Scientist: The target is the ferrous iron transporter FeoA-like domain-containing protein from Bacillaceae: MTLTELKEGESAYITTLEGVQQLVKKRLLHIGLDEGSYVTLHRILPIGGPCLLECSGQMIGIRRKDARKIKVKKI

The starting nanobody is: EVQLVESGGGLVQAGDSLRLSCTASGRTSSIALAAWFRQAPGKEREFVSVIRWRSGTTDYADSVRGRFSISADSAKNTVYLQMNSLKPEDTAVYYCAVFLRDPDDPDGLLVPQAHWGQGTQVTVSS

In silico complex, binder last:
């Protein structure tokens, strides 16, 4: 499933970033978010807004179109 | 770099109102989003509300919708959370966060990290 298919407040492990645009992937890796990371989807903002995602205590915003490329596995 | 200072927390009774403030200083011209999160003892951090800095568009967690109102005064670099009809389950440390726009990413491809305040305690007794 993709990150955007989570319900708000749900957590999952990232299974692959293969489909993510290279610049975005590089930025995610730089902040310590990679395959195997445990993430929580807090909110998908309306009107094309970013997804607010938490990983290891850090809150980040990811564009919805990039989040659709992130594959996850729910617990 | 940006620094955030929350204020306005306290001990109140169920049904009361409180207004939280969060004032940003430093590199404030780049603020794109301002948000409130909260964390109760033994629980995960929870989204409360967000405002888009330029447009003023807002969103709320379902648990607070209709009771809480977020607003911003960009001239004062301050975001507010008006909390009405407070309940004991609203008891938490409330954190202000801002997400900064990266001037090197005009298309918004980057993944901005939130900058956090120190938190302010809100305790709602019955």
């Amino acid at each position: 499933m993709t990150l955007t298919e989570l319900k708000e407040g749900e957590s999952a492990y990232i299974t692959t970033l293969e489909g993510v645009q290279q610049l975005v992937k590089k930025r995610l890796l730089h902040i310590g978010l990679d395959e195997g990371s445990y993430v929580t989807l807090h909110r998908i903002l309306p009107i094309g807004g970013p997804c607010l995602l938490e990983c290891s205590g850090q809150m980040i915003g990811i564009r919805r179109k990039d989040a659709r490329k992130i594959k996850v596995k729910k617990i | 770099e940006v620094q955030l200072v929350e204020s306005g927390g306290g001990l109140v009774q169920a049904g009361d109102s409180l207004r939280l403030s969060c004032t940003a200083s430093g590199r404030t011209s780049s603020i794109a989003l301002a948000a409130w999160f909260r964390q109760a003892p033994g629980k995960e951090r929870e989204f409360v509300s967000v405002i888009r800095w330029r447009s003023g568009t807002t969103d709320y967690a379902d648990s607070v919708r209709g009771r809480f109102s977020i607003s911003a005064d960009s001239a004062k670099n301050t975001v507010y959370l008006q909390m009405n009809s407070l309940k004991p389950e609203d008891t938490a440390v409330y954190y202000c966060a801002v997400f900064l726009r990266d001037p090197d990413d005009p298309d918004g491809l980057l993944v901005p990290q939130a900058h956090w305040g120190q938190g302010t305690q809100v305790t709602v007794s019955s």

Colleague: All the structures and binding effects we discuss are computed, not measured.

Scientist: Numbering each chain sequentially, what does P112S in the binder's CDR3 do?

Colleague: Predicted affinity increases greatly, making this the baseline. Serine keeps proline's backbone hydrogen bond to target G61. Elsewhere, binder D104 and D105 gain salt bridges to target R27 and R63 respectively, and binder L109 meets target P50. Removing proline's rigid ring may let the loop settle more favorably.

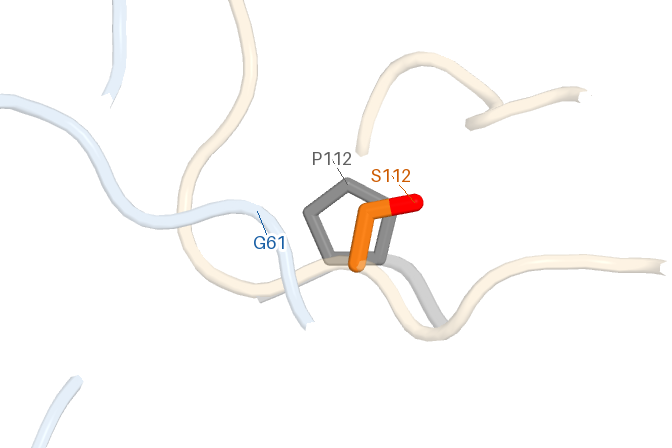
P112S beside target G61, with the old side chain gray, the new one orange and target residues blue. These views use one predicted model apiece and draw its polar contacts as dashes; the discussion ignores those that don't recur across predictions.

Scientist: And D102P, in the same loop?

Colleague: It decreases predicted affinity. Proline touches target R27 but cannot replace aspartate's salt bridge to it, and binder D105 loses its bridge to target R63. Those charge pairs probably matter.

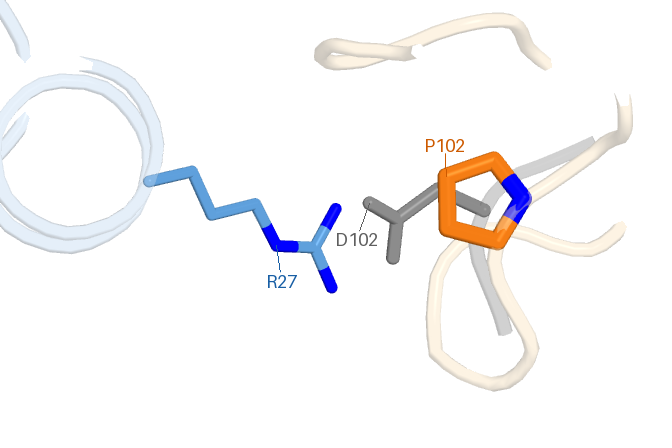
D102P with target R27.

Scientist: What happens with L110I, also in CDR3?

Colleague: Predicted affinity increases, and I110 joins S112 in the baseline. Leucine lies against target L23, V24 and R27. Isoleucine instead rests on target R63, and their backbones form a hydrogen bond. Binder L109 also shifts from target P50 to I62. Isoleucine branches close to the backbone, which may favor the extended shape this bond needs.

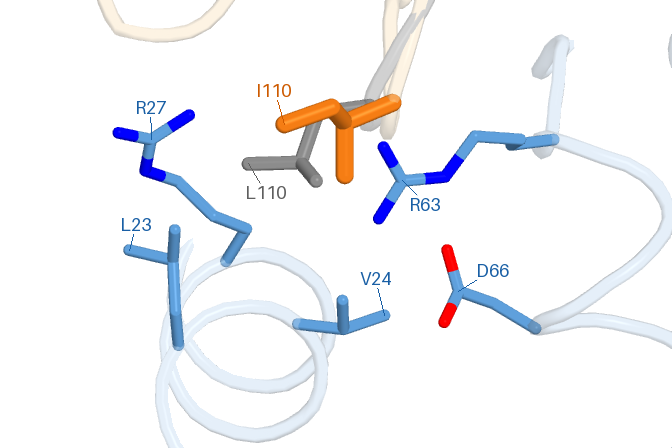
L110I among target L23, V24, R27, R63 and D66.

Scientist: How does R52K in CDR2 fare?

Colleague: This round brings a decrease in predicted affinity. Arginine lies against target L45 and hydrogen-bonds to the backbone of target I47, while lysine only grazes the loop there. Positive charge alone seems insufficient without arginine's reach and hydrogen-bonding geometry.

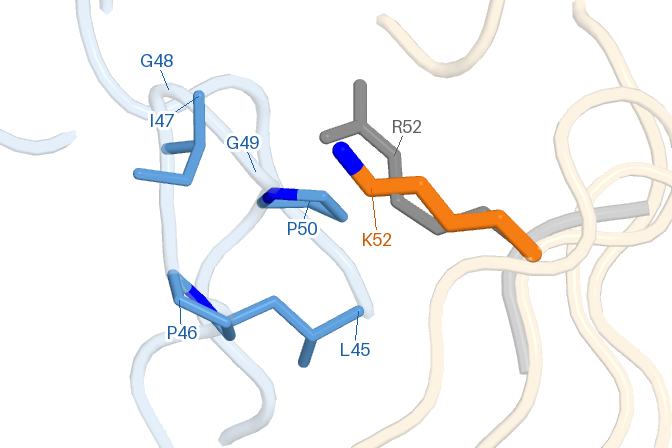
R52K alongside target residues L45 through P50.

Scientist: Back in CDR3, what about I110F?

Colleague: Predicted affinity decreases. The ring spreads across target L23, V24, R27 and R63, but the backbone bond to R63 disappears, as does binder L109's contact with target I62. Touching more surface apparently does not compensate.

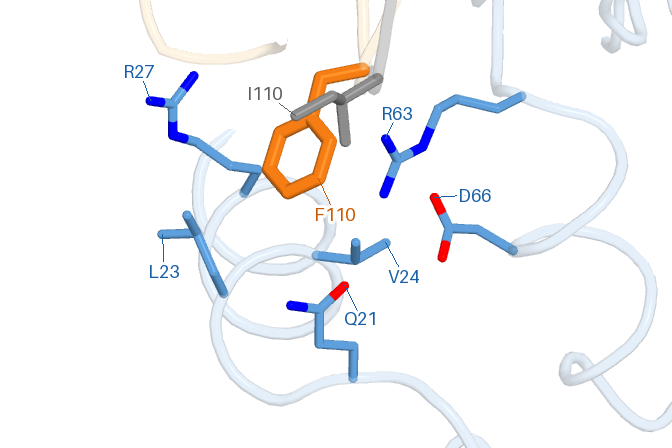
I110F with target L23, V24, R27 and R63.

Scientist: What does D59M do in CDR2?

Colleague: It causes a large decrease in predicted affinity. Aspartate forms a salt bridge with target R43 and touches P46. Methionine contacts both, plus target L45, but has no charge to pair with the arginine. Binder Y60 also loses its backbone hydrogen bond to R43, so the cost plausibly comes from stripping that arginine of polar partners.

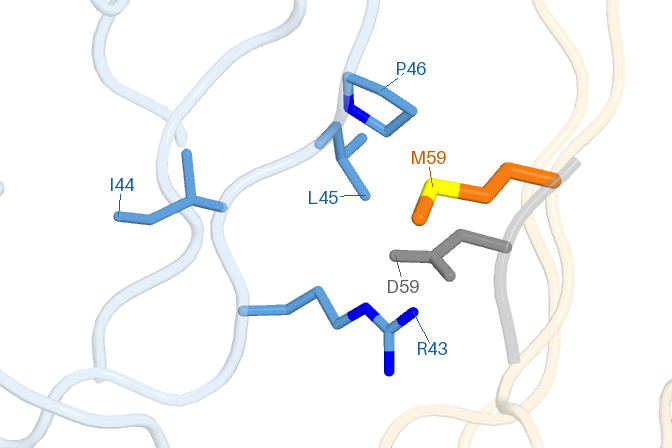
D59M near target R43, I44, L45 and P46.

Scientist: And A114W, toward the end of CDR3?

Colleague: Predicted affinity decreases sharply. Alanine sits against target M59, with a hydrogen bond between their backbones. Tryptophan keeps these and reaches target L52 and I60, but binder F47 loses target L52 and binder F99 loses M59. The large ring seems to crowd its neighbors.

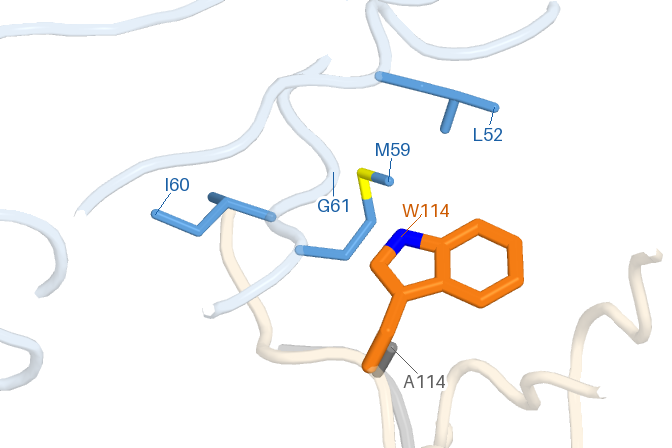
A114W with target L52, M59, I60 and G61.

Scientist: What about leucine there, A114L?

Colleague: Again, the decrease in predicted affinity is large. Leucine preserves both interactions with target M59, yet the binder's framework contacts rearrange: F37 moves from target M59 to L52, and F47 from target L52 to L45. Even this much bulk may disturb the surrounding fit.

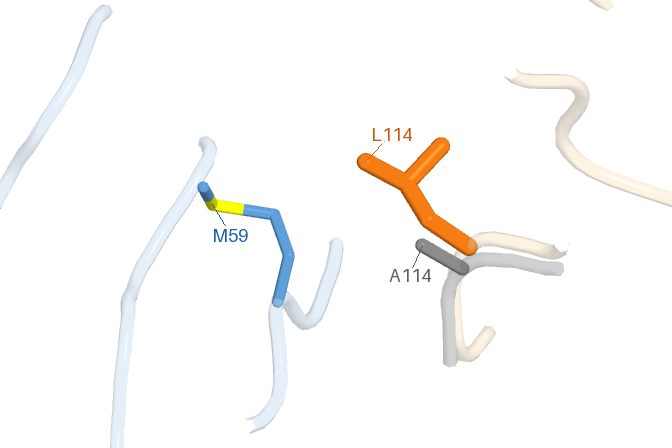
A114L next to target M59.

Scientist: How does the CDR3 change I110E turn out?

Colleague: Predicted affinity decreases steeply, although glutamate forms salt bridges with target R27 and R63. Like leucine and phenylalanine here, it lacks isoleucine's backbone bond to R63, and binder L109 again leaves target I62. That backbone pairing appears more valuable than the added charge pairs.

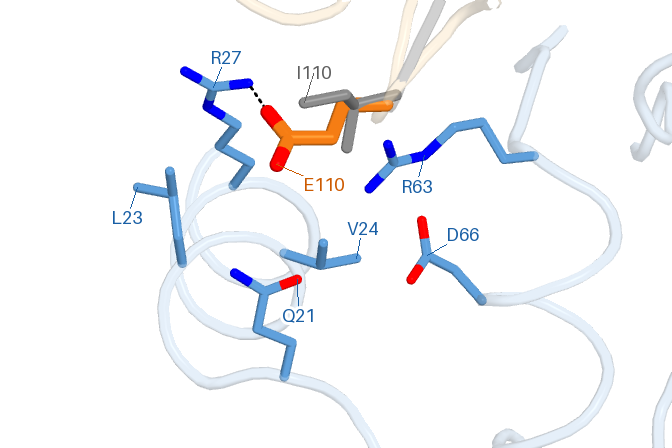
I110E amid target V24, R27, R63 and D66.

Scientist: What follows from F99L, earlier in CDR3?

Colleague: A large decrease in predicted affinity. Phenylalanine covers L52, M59, I60 and G61 on the target's strands, a patch that leucine hardly reaches. Binder L33, F47 and L109 each lose a contact too, suggesting that the ring both fills this hydrophobic surface and supports the packing around it.

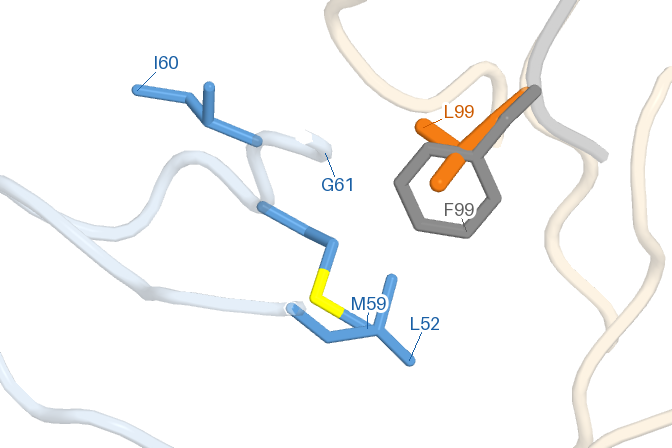
F99L facing target L52, M59, I60 and G61.

Scientist: And in CDR1, L33T?

Colleague: That strongly decreases predicted affinity. Leucine nestles against target L45 and P50, whereas the shorter, more polar threonine just brushes L45. This nonpolar patch probably needs a longer hydrophobic partner.

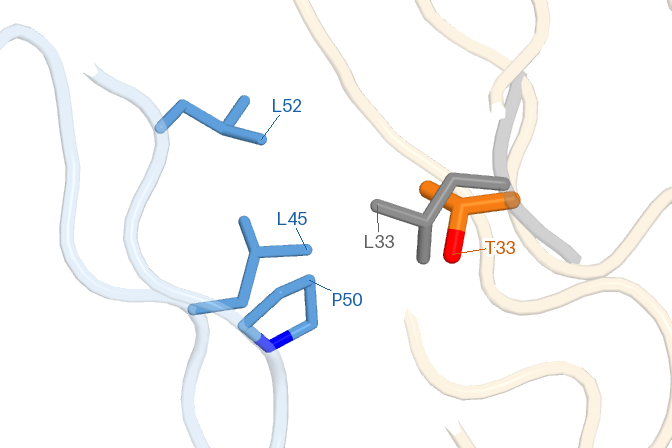
L33T with target L45, P50 and L52.

Scientist: Returning to CDR2, what does D59F give?

Colleague: Predicted affinity decreases markedly. Phenylalanine touches target L45 and P46 but gives up the salt bridge to R43, while binder R52 loses its contacts with target L45 and I47. Both hydrophobic replacements at position 59 thus point to the value of the negative charge.

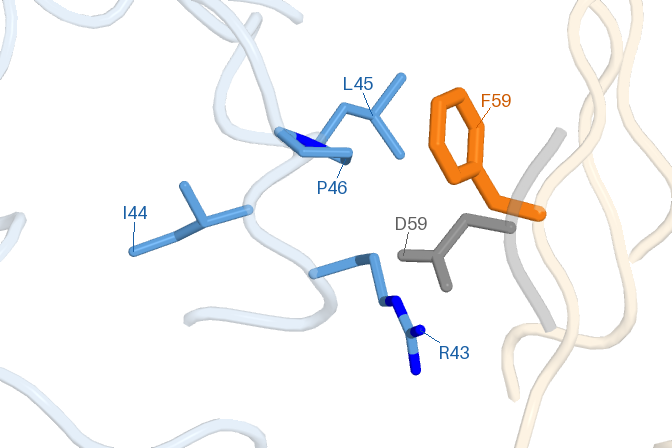
D59F beside target residues R43 through P46.

Scientist: What is the effect of Q113K in CDR3?

Colleague: Predicted affinity is essentially unchanged, so the baseline keeps glutamine. Both residues hydrogen-bond to target Q58, and lysine trades contact with target I31 for packing against Q58. Preserving the hydrogen bond may explain the tolerance.

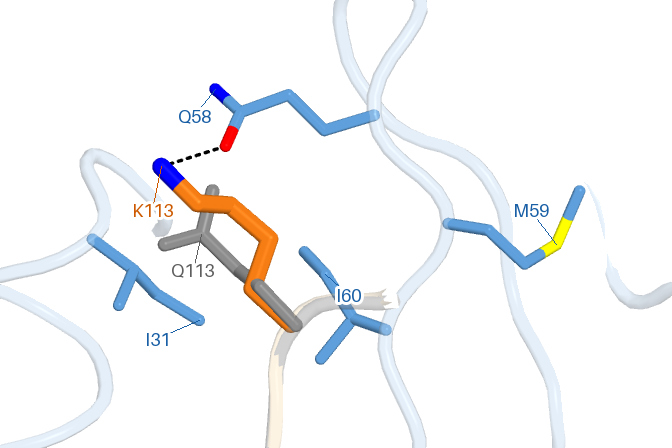
Q113K near target I31, Q58, M59 and I60.

Scientist: How about L109T in that loop?

Colleague: Here predicted affinity decreases. Leucine lies over target G61 and I62, while threonine makes only glancing contact with target R63. A new salt bridge from binder D107 to target K65 apparently cannot offset the lost packing.

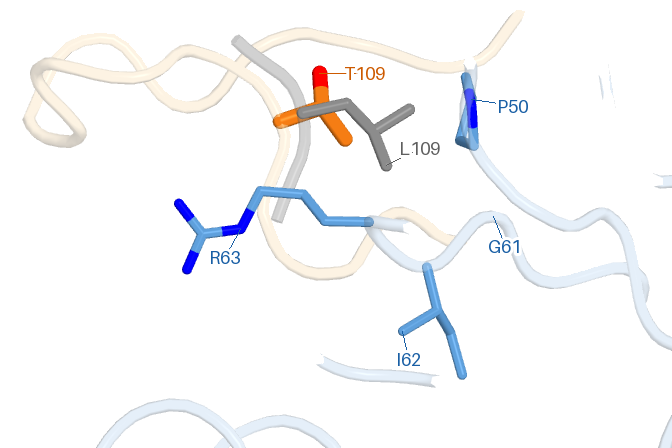
L109T with target P50, G61, I62 and R63.

Scientist: And A114I, further along CDR3?

Colleague: Predicted affinity decreases by a wide margin. Isoleucine still touches target M59 but loses alanine's backbone bond to it, and binder F47 again leaves target L52. Since tryptophan and leucine keep that bond and also fare poorly, crowding is the likelier common cause.

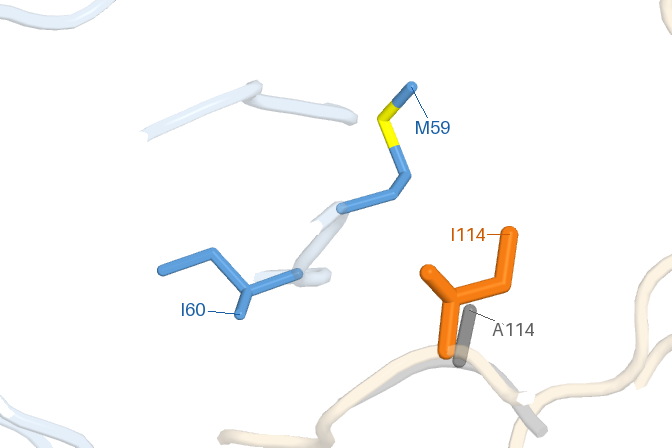
A114I beside target M59 and I60.

Scientist: What does L109F do in CDR3?

Colleague: It increases predicted affinity and enters the baseline. Phenylalanine keeps leucine's contact with target G61 and exchanges I62 for P50. Binder I110 gains target V24, and binder V111's backbone hydrogen-bonds to target R27. In return, binder L33 loses target P50, binder R52 loses target L45, and binder D104 loses its bridge to R27. Taken with threonine's result, this suggests that a large hydrophobic side chain suits the position, though the shifts elsewhere may contribute.

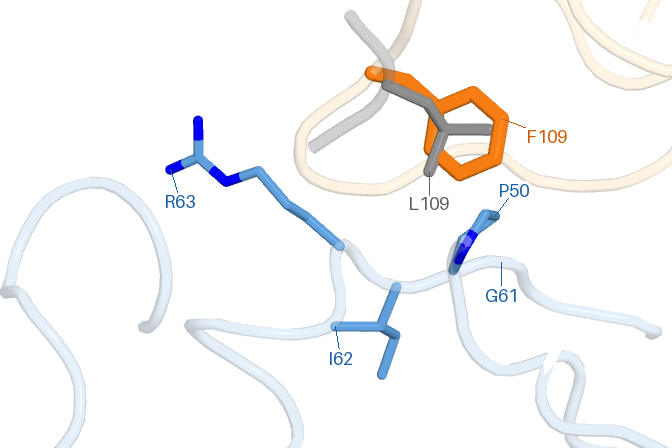
L109F among target P50, G61, I62 and R63.

Scientist: Which design comes out best overall?

Colleague: The one carrying P112S, L110I and L109F. Its predicted affinity is far above that of the start, and its interface is modelled with confidence. Its sequence is: EVQLVESGGGLVQAGDSLRLSCTASGRTSSIALAAWFRQAPGKEREFVSVIRWRSGTTDYADSVRGRFSISADSAKNTVYLQMNSLKPEDTAVYYCAVFLRDPDDPDGFIVSQAHWGQGTQVTVSS

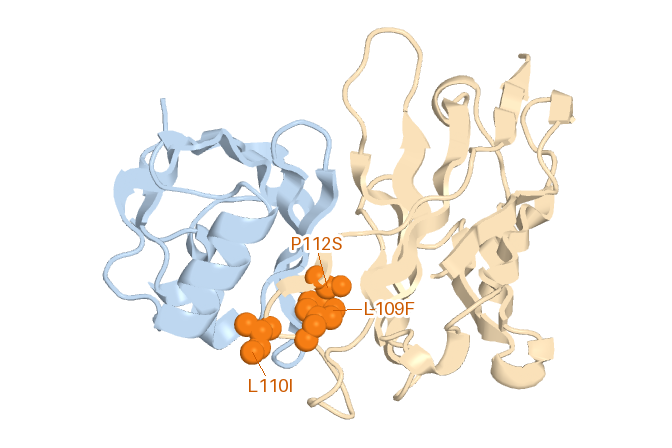
The whole final complex, with the target pale blue, the binder pale orange and the side chains that differ from the start as orange spheres.

Scientist: So what does this target want from a binder?

Colleague: The predictions favor a CDR3 that pairs backbone to backbone with the target, with binder I110, S112 and A114 bonding to target R63, G61 and M59 respectively. That means isoleucine at 110, serine rather than proline at 112, and a small residue at 114. They also favor hydrophobic cover: binder F99 over target L52 and M59 through G61, binder F109 against target P50 and G61, and binder L33 on target L45.

Around that core, the preferred polar partners are binder D59 for target R43, binder D102 for target R27, and binder R52 for the backbone of target P46 and I47. Position 113 accepts glutamine or lysine. The predictions argue against adding bulk at 114, shrinking 33, 99 or 109, swapping R52 for lysine, replacing either aspartate with a nonpolar residue, or trading the backbone bond at 110 for extra side-chain contacts.